# A nanobody against a beta-hydroxyacyl-ACP dehydratase

The surface this nanobody covers combines a helical stretch near the target's C-terminus, neighbouring strands and the N-terminal tip. It offers aromatic and aliphatic side chains mixed with polar and charged ones. The target is the beta-hydroxyacyl-ACP dehydratase of Planctomycetes bacterium DG_23.

Target sequence: MRFNLIDRITDIEKGSRITAIKGLSLAEEYLADHFPDNPVMPGVLMLEALVQAGAYLVRASKDFSPSVVIMTEARNVKYGHFIAPGDQLQIEVTLLNLEGDKARCRGRGILSGQTVVSAGFVLSLISLEDKNPFYRKNDQAIREAAKENFILLGGQKLLEGSEP

Starting nanobody: EVQLVESGGGLVQPGGSLRLSCTTSTSIAVILLGGWYRQAPGKQRELVASIFSYRLKLYADSMKGRFTISRDNARNTVFLEMNNLTTEDTAVYYCNALVMSKGSKFKDYWGQGTQVTVSS

Computed backbone of the complex, before any changes:
């Protein structure tokens, strides 16, 4: 799928933490294709990267059983430095609590040893079929796509290789 | 209250094309999942196509390559492009959306339907 912000998962510990990387480019289709009358704010790109990494951590921690994983709350979002094209953002997300259909996360983005973005956020886990029985196949497709992307990003190999 | 406004239905000859549109009545609602369903007389309502979060598309098997779902984020609109239509495509087509509204509440909406008739 286009517009996946995470380029590669670099480490993962189920139930605990994930690290990933995102290369930054002015040619990103989010920035170019979303310059309509309602432009996507650049600051939310860094937060979205933390959220996507957190979602992969939550999905892996629940053996990819969740369907929709979406941020429903964010707070204490801080931006430290501007990030230039060509830079590589290192992402670190910690899972603080996973109870019921909510996951509380803390994330930060690091460039050259300095934190350039940090946030606390809540991911909500939603079963579409609970809203409308017609959505059962959508739930299945979302789970399958998330697992395929996790594999493409290197996450599955990390889970298998972390158990000596 | 959110309403889904459908347009683009009508009468077309076999082999023809139509483009259906579905727009929310308000710009403050975010479509999480948008889709098109159809119901022919005497049959159950069935999925035609759906799109989740702008990119993840699901098609019924019978629509193989003839139908394309897409969306325009700026206009909060979901489209269904229907090509190479046959008389078996004659049905009322319903827009459906799962909408996220204020307070992170999710609610399911249906349009009133638009008739598509494929006839010589």
């Amino acid at each position: 799928m286009r517009f996946n912000l995470i380029d590669r998962i670099t480490d993962i510990e189920k139930g605990s933490r994930i690290t990933a990387i995102k290369g930054l480019s002015l040619a990103e289709e989010y920035l170019a294709d979303h310059f309509p009358d309602n432009p996507v704010m650049p600051g939310v790109l860094m937060l979205e990267a933390l959220v996507q990494a957190g979602a992969y951590l939550v999905r892996a921690s629940k053996d990819f059983s969740p369907s929709v994983v979406i941020m429903t709350e964010a707070r204490n979002v801080k931006y430290g430095h501007f990030i230039a094209p060509g830079d590589q953002l290192q992402i670190e997300v910690t899972l603080l609590n996973l109870e019921g259909d909510k996951a509380r996360c803390r994330g930060r983005g690091i460039l050259s040893g300095q934190t350039v973005v940090s946030a606390g956020f809540v991911l909500s886990l939603i079963s579409l079929e609970d809203k409308n029985p017609f959505y059962r196949k959508n739930d299945q497709a979302i789970r399958e796509a998330a697992k395929e992307n996790f594999i493409l990003l290197g996450g599955q190999k990390l889970l298998e290789g972390s158990e000596p | 209250e959110v309403q889904l406004v459908e347009s683009g239905g009508g009468l077309v000859q076999p082999g023809g094309s139509l483009r259906l549109s579905c727009t929310t009545s308000t710009s403050i609602a975010v479509i999480l999942l948008g889709g098109w369903y159809r119901q022919a007389p005497g049959k159950q309502r069935e999925l035609v196509a759906s799109i989740f979060s702008y990119r993840l598309k699901l098609y019924a098997d019978s629509m193989k390559g003839r139908f394309t779902i897409s969306r325009d984020n700026a206009r909060n609109t979901v489209f269904l492009e229907m090509n190479n239509l046959t008389t078996e495509d004659t049905a009322v087509y319903y827009c459906n959306a799962l909408v996220m509204s204020k307070g992170s509440k999710f609610k399911d909406y249906w349009g009133q339907g638009t008739q598509v008739t494929v006839s010589s």

All structures and outcomes here are model predictions, and experiments might show different effects on binding. Numbering is sequential along each chain and follows no antibody scheme. Every substitution is in the binder, and each variant is compared with the parent, the best design so far.

## The binder's CDR2 and CDR3 along the helical stretch

We begin with R55L and L58R in CDR2. Binder Arg55 rests against target Phe3, and Leu58 against target Lys137 and Asn138. The variant scores far below the parent. It has no reliable pose, so its contacts cannot be read. An arginine beside Lys137 could be repelled, though either substitution may be responsible.

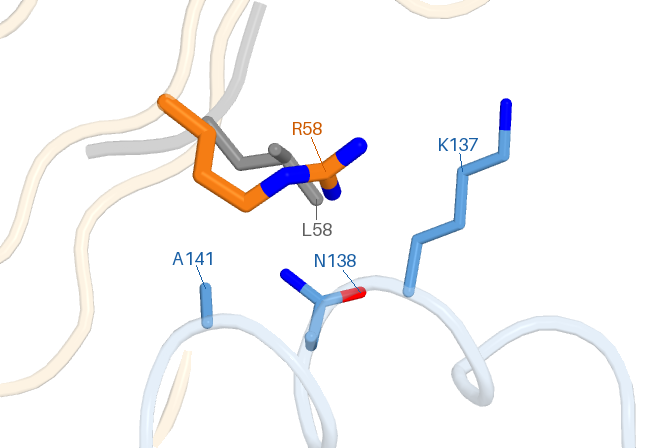
L58R near target Lys137, Asn138 and Ala141, with the old side chain gray, the new one orange and target residues blue. Only one of the repeated predictions is pictured each time, with dashes for its possible hydrogen bonds; the description keeps to bonds found in a majority of the models.

Next, L58A joins L98Y, M100E and D108F in CDR3. Besides the Leu58 contacts, this involves Leu98 against target Lys131 and Tyr135, Met100 grazing target Ile70, and Asp108 hydrogen-bonded to target Asn132 and Tyr135. The modelled interaction gets much weaker, and the binder's placement is uncertain. Phenylalanine cannot make the aspartate's hydrogen bonds, one plausible cost among several.

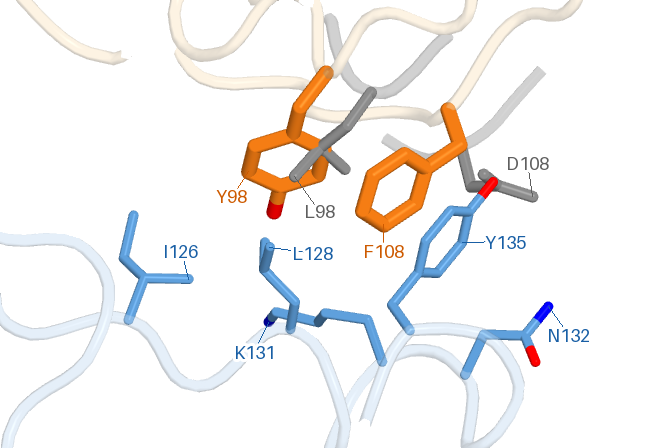
D108F and L98Y beside target Lys131, Asn132 and Tyr135.

R55F and L56R change the residue on target Phe3 and its neighbour, which lies across target Ala141, Ile142 and Ala145. By the score, this pair is far inferior. No dependable pose emerges. The three residues under Leu56 are all nonpolar and would probably accommodate a charge poorly.

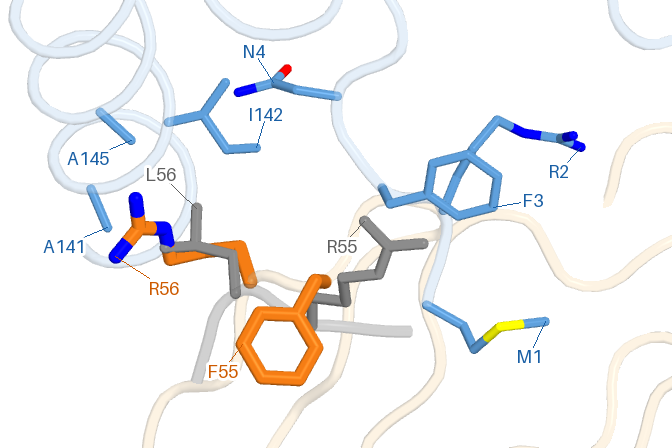
L56R and R55F with target Phe3, Ala141, Ile142 and Ala145.

R55M and L56I revisit those contacts, together with S104I and F106Y in CDR3, where Ser104 touches target Thr72 and Phe106 touches target Ile126. This variant scores below the parent. All four positions keep their partners, and Tyr106 also reaches target Lys131, so the contacts do not explain the decline.

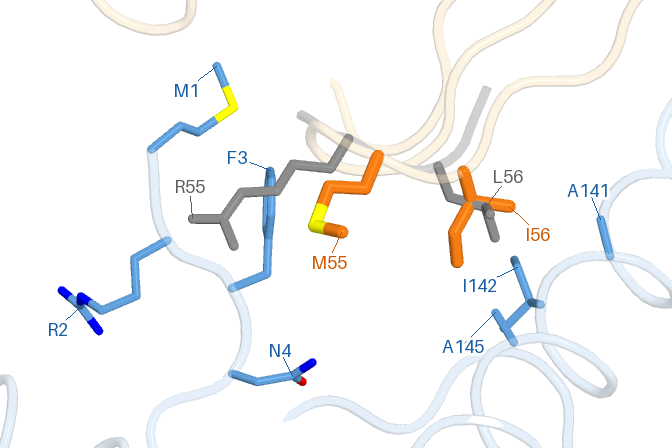
L56I and R55M with target Phe3, Ala141, Ile142 and Ala145.

Now consider F52Y, R55G, M100I and S104P. Binder Phe52 bridges target Val68 and Ile142, while the other three meet Phe3, Ile70 and Thr72, respectively. The modelled interaction becomes far weaker. Tyr52 keeps only Ile142, Gly55 and Pro104 have no steady partner, and Leu98 leaves target Lys131. Ile100 does settle on Ile70, and binder Tyr54 gains a hydrogen bond to target Glu48, but the losses apparently outweigh these gains.

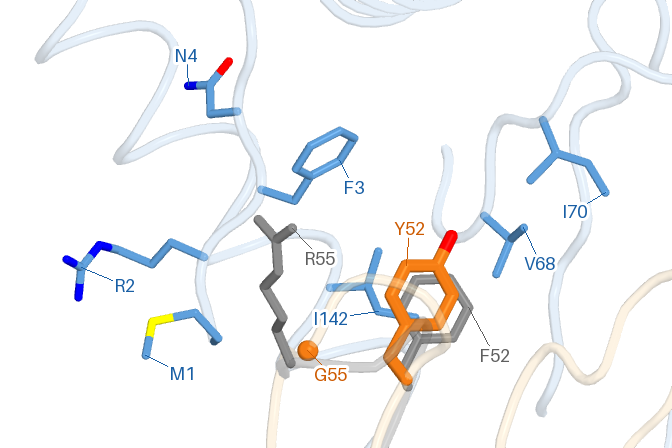
F52Y and R55G near target Phe3, Val68 and Ile142.

L33Y and L58V alter two leucines that share target Asn138. Leu33, in CDR1, also touches Tyr135, and Leu58 also touches Lys137. The result is far inferior by the score, with no trustworthy pose. Tyrosine may be too bulky at 33, although the pair does not isolate that effect.

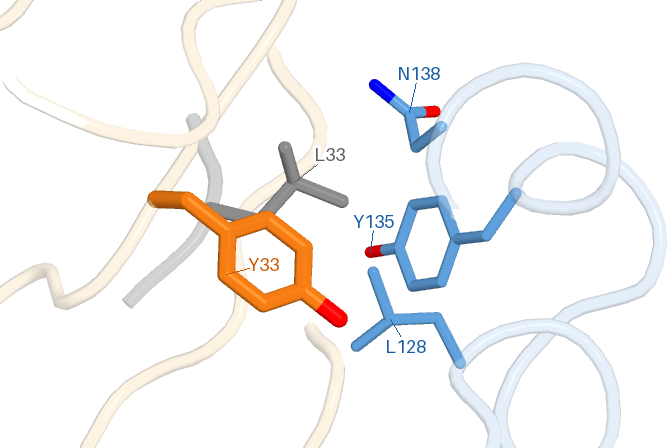
L33Y overlaid on the parent's pose, with target Leu128, Tyr135 and Asn138.

F52Y and L58F enlarge the side chain on target Val68 and Ile142 and the one on target Lys137 and Asn138. Together they score far below the parent. The model cannot place this binder with confidence. A hydroxyl beside nonpolar residues or a rigid ring against the helix could each disturb the fit.

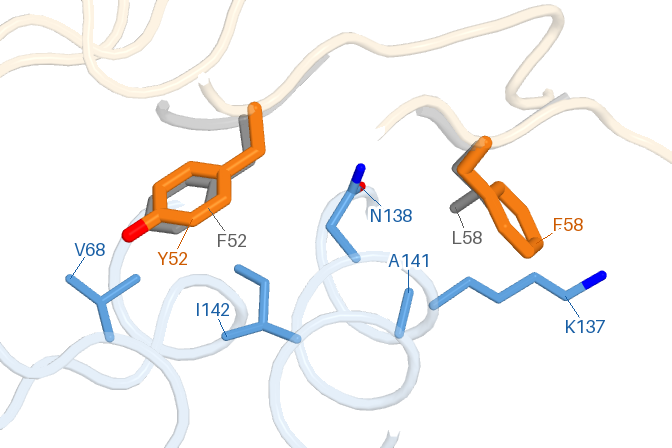
L58F and F52Y with target Val68, Lys137, Asn138 and Ile142.

In CDR3, F106L replaces the ring on target Ile126, and D108E lengthens the acid that hydrogen-bonds to target Asn132 and Tyr135. The modelled interaction gets stronger, and this variant becomes the parent. Leu106 keeps Ile126 and adds target Leu128 and Lys131. Glu108 preserves both hydrogen bonds while lying against Lys131 and Tyr135, though Leu98 gives up Lys131. More flexible side chains may fit this corner better, but the credit belongs to the pair.

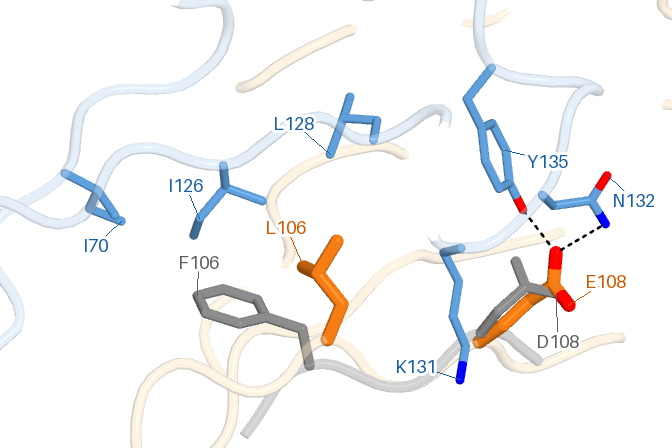
D108E and F106L among target Ile126, Leu128, Lys131, Asn132 and Tyr135.

## The target's N-terminal tip and the nearby nonpolar patch

R55E and L58D put acids near positive target residues. In this parent, Arg55 only brushes target Arg2, and Leu58 still lies on Lys137 and Asn138. The variant is inferior by the score. Asp58 forms a salt bridge with Lys137 but loses Asn138, and Glu55 finds no lasting partner. Elsewhere, binder Leu33 gains target Leu128, while Glu108 loses its bond to Asn132 and Trp110 leaves target Phe134. One salt bridge seems not to repay these losses.

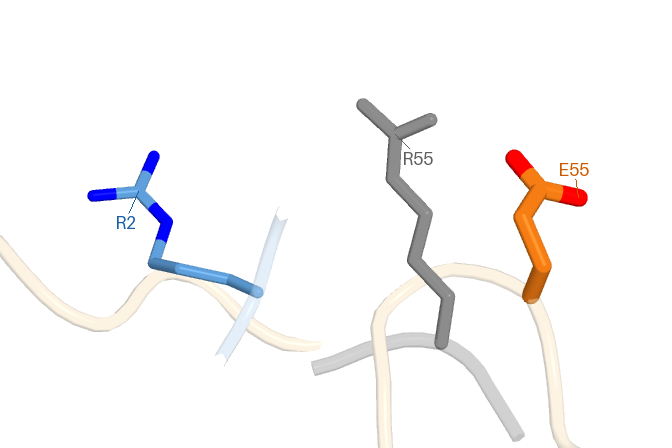
R55E beside target Arg2.

F52I removes the ring between target Val68 and Ile142, while Y54F removes the hydroxyl from a residue lying on target Met1 and Arg2. Here the modelled interaction weakens. Ile52 keeps Ile142 but trades Val68 for Asn138, and Phe54 merely skims target Phe3. Reduced packing at either site could account for the outcome.

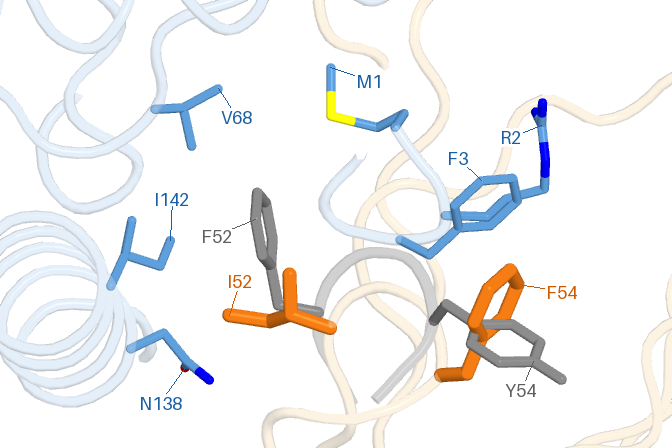
F52I and Y54F with target Met1, Arg2, Phe3, Val68, Asn138 and Ile142.

F52H and R55G again change the link between target Val68 and Ile142, along with the light touch on target Arg2. This combination scores below the parent. His52 holds only Ile142, and Gly55 just grazes target Met1. Tyrosine, isoleucine and histidine at 52 have each lost Val68 wherever contacts can be read, suggesting that phenylalanine has the right shape and nonpolar character to span the gap.

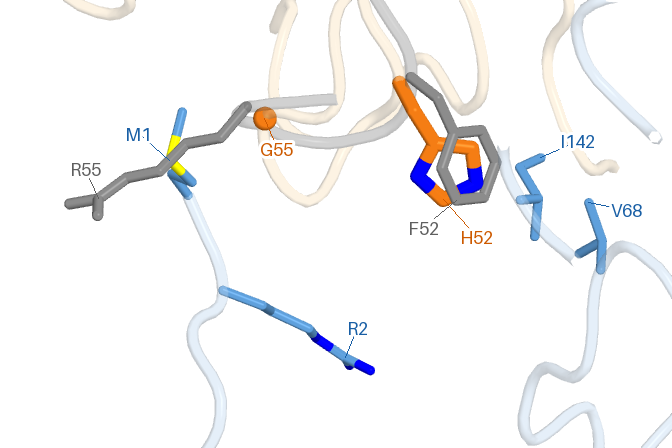
F52H and R55G near target Met1, Arg2, Val68 and Ile142.

L32Y and L98Y introduce two large rings. Binder Leu32 lightly touches target Val68 and Ile70, and Leu98 now sits on target Leu128 and Tyr135. By the score, the variant is greatly inferior, and its pose is unresolved. Crowding is a plausible cause. Both variants carrying L98Y fare badly, though neither tests it alone.

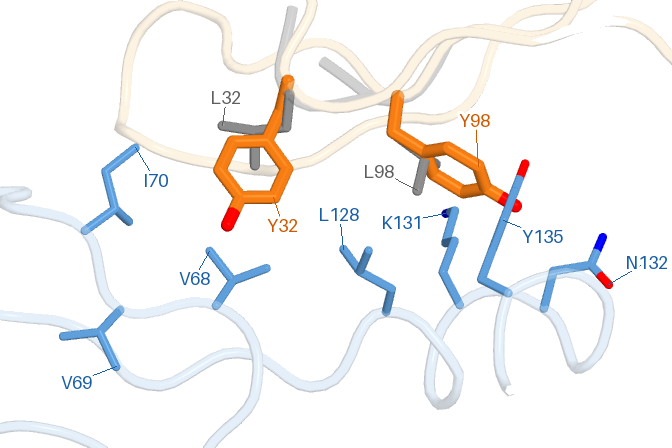
L98Y and L32Y overlaid on the parent's pose, with target Val68, Ile70, Leu128 and Tyr135.

Y54D and R55G shrink adjacent CDR2 residues, the tyrosine on target Met1 and Arg2 and the arginine that brushes Arg2. The variant scores above the parent and replaces it. Asp54 makes a backbone-to-backbone hydrogen bond with target Phe3, while Gly55 stays in slight contact with Arg2. Glycine may let the loop bend toward the target's backbone, and the more negative charge may suit Arg2. R55G also appears in two inferior variants, so it is no guarantee of improvement.

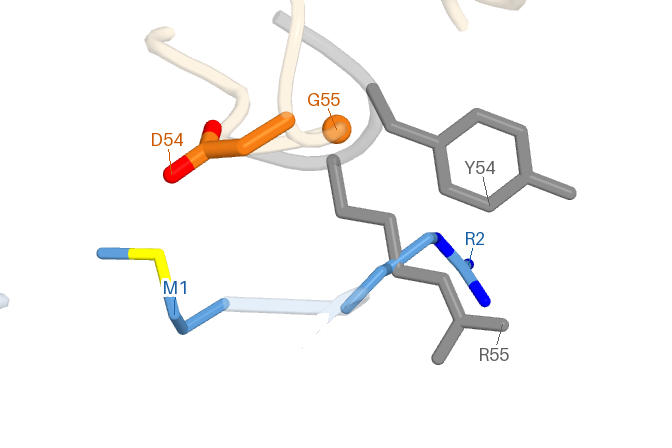
Y54D and R55G beside target Met1 and Arg2.

## Around target Asn138 and the neighbouring strands

L33R, S50R, L106R and K107R introduce four arginines. Binder Leu33 touches target Tyr135 and Asn138, and Ser50 hydrogen-bonds to Asn138. Leu106 rests on target Ile126 and has a backbone hydrogen bond to Lys131, which Lys107 grazes. The modelled interaction is much weaker, with no convincing placement. Long, positive side chains probably crowd these sites and may be repelled by the target's lysines.

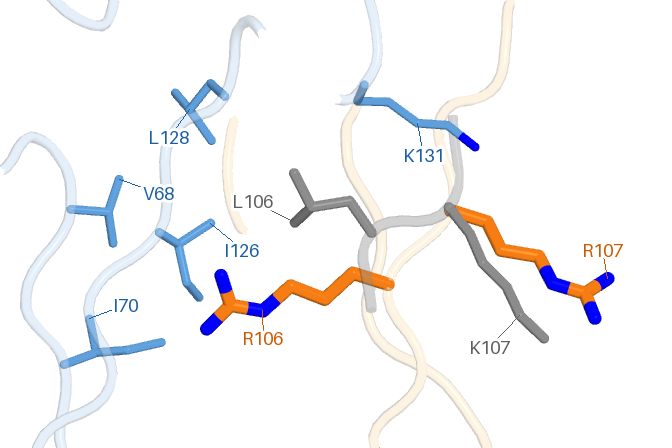
L106R and K107R overlaid on the parent's pose, with target Ile126, Leu128 and Lys131.

I28T, V30R and S53E change three residues without steady target contacts, while L58V shortens the side chain on target Lys137 and Asn138. This variant is superior by the score, and all four substitutions pass into the new parent. Val58 keeps both partners, Arg30 brushes target Ile70 and Met71, Glu53 brushes Ile70, and Thr28 remains out of contact. Binder Arg45 rests on target Phe134 again, while Leu106 loses its backbone bond to Lys131 and Glu108 its packing there. These small shifts give no clear explanation for the gain. They do show that valine can serve at 58, which points suspicion at L33Y in their earlier pairing.

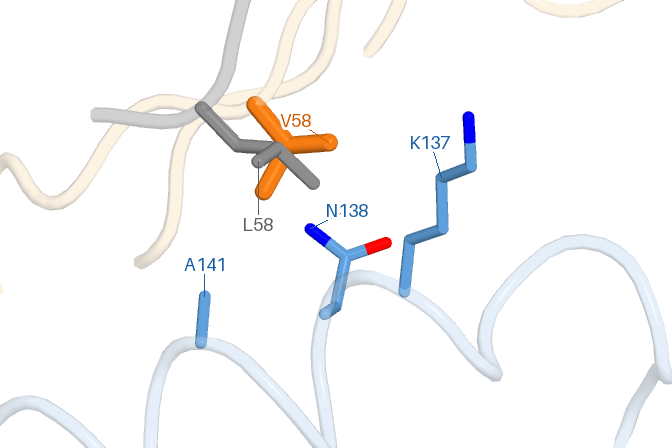
L58V with target Lys137, Asn138 and Ala141.

L33Y returns with G55K, changing the leucine on target Tyr135 and Asn138 and the glycine near target Arg2. The variant scores far below the parent and yields no reliable pose. This repeat supports the idea of limited room at 33, although a lysine near Arg2 may also contribute.

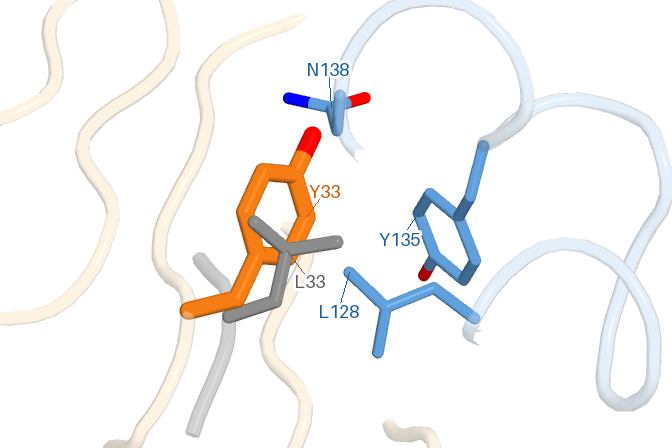
L33Y beside target Leu128, Tyr135 and Asn138.

S50F and M100E replace the serine hydrogen-bonded to target Asn138 and the methionine that skims target Ile70 and Ile126. The modelled interaction weakens sharply, leaving the pose uncertain. Phenylalanine adds bulk and cannot supply the serine's hydrogen bond, while glutamate brings charge toward two nonpolar residues. Either could be costly.

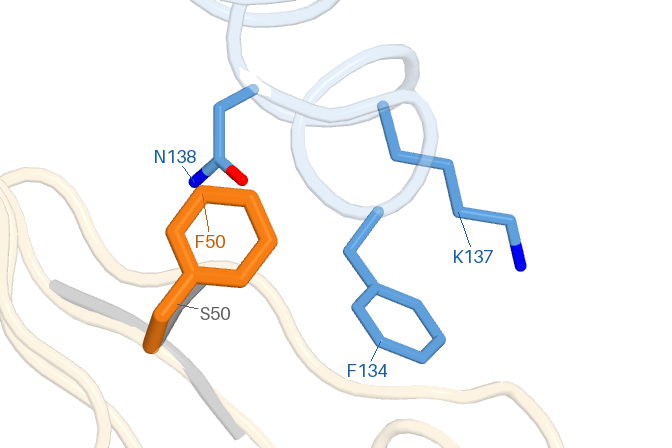
S50F overlaid on the parent's pose, with target Phe134, Lys137 and Asn138.

## The whole interface

The best design carries I28T, V30R, S53E, Y54D, R55G, L58V, F106L and D108E. It scores far above the starting nanobody, and its interface is predicted with confidence.

Final nanobody: EVQLVESGGGLVQPGGSLRLSCTTSTSTARILLGGWYRQAPGKQRELVASIFEDGLKVYADSMKGRFTISRDNARNTVFLEMNNLTTEDTAVYYCNALVMSKGSKLKEYWGQGTQVTVSS

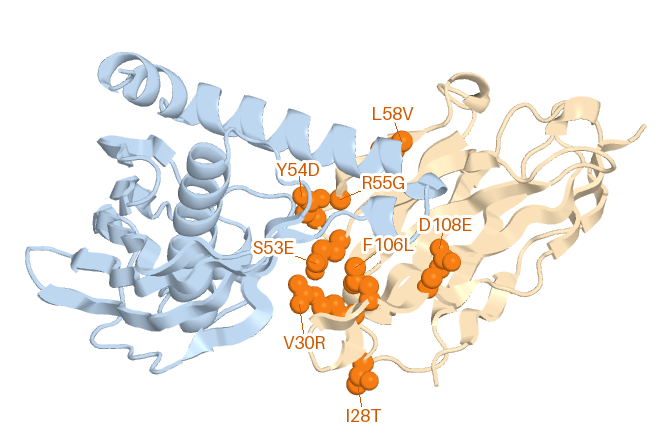
The final complex, with the target pale blue, the binder pale orange and side chains that differ from the start shown as orange spheres.

Since substitutions always come in groups, preferences at single positions are inferences. The predictions favor a close fit around target Phe134, Tyr135 and Asn138. Binder framework residues Tyr37, Arg45 and Trp110 surround Phe134. Leucines at binder positions 33 and 98 cover Tyr135, which also hydrogen-bonds to binder Asn96 and Glu108, and that acid bonds to target Asn132 as well. Small, polar Ser50 supplies the hydrogen bond to Asn138.

Around this centre, the predictions favor nonpolar side chains: binder Phe52 between target Val68 and Ile142, Leu56 across Ala141, Ile142 and Ala145, valine or leucine at 58 against Lys137 and Asn138, and Leu106 on Ile126 and Lys131. At the edges, binder Ser104 touches target Thr72, and the Asp54–Gly55 pair suits the N-terminal tip, where the backbone hydrogen bond from Asp54 goes to Arg2 in the final model.

The predictions argue against large rings or arginine at binder positions 33 and 50, tyrosine at 98, replacing Phe52, and charge at 56, 58 or 100. They favor side chains that fill the available space while preserving the hydrogen bonds to target Asn132, Tyr135 and Asn138.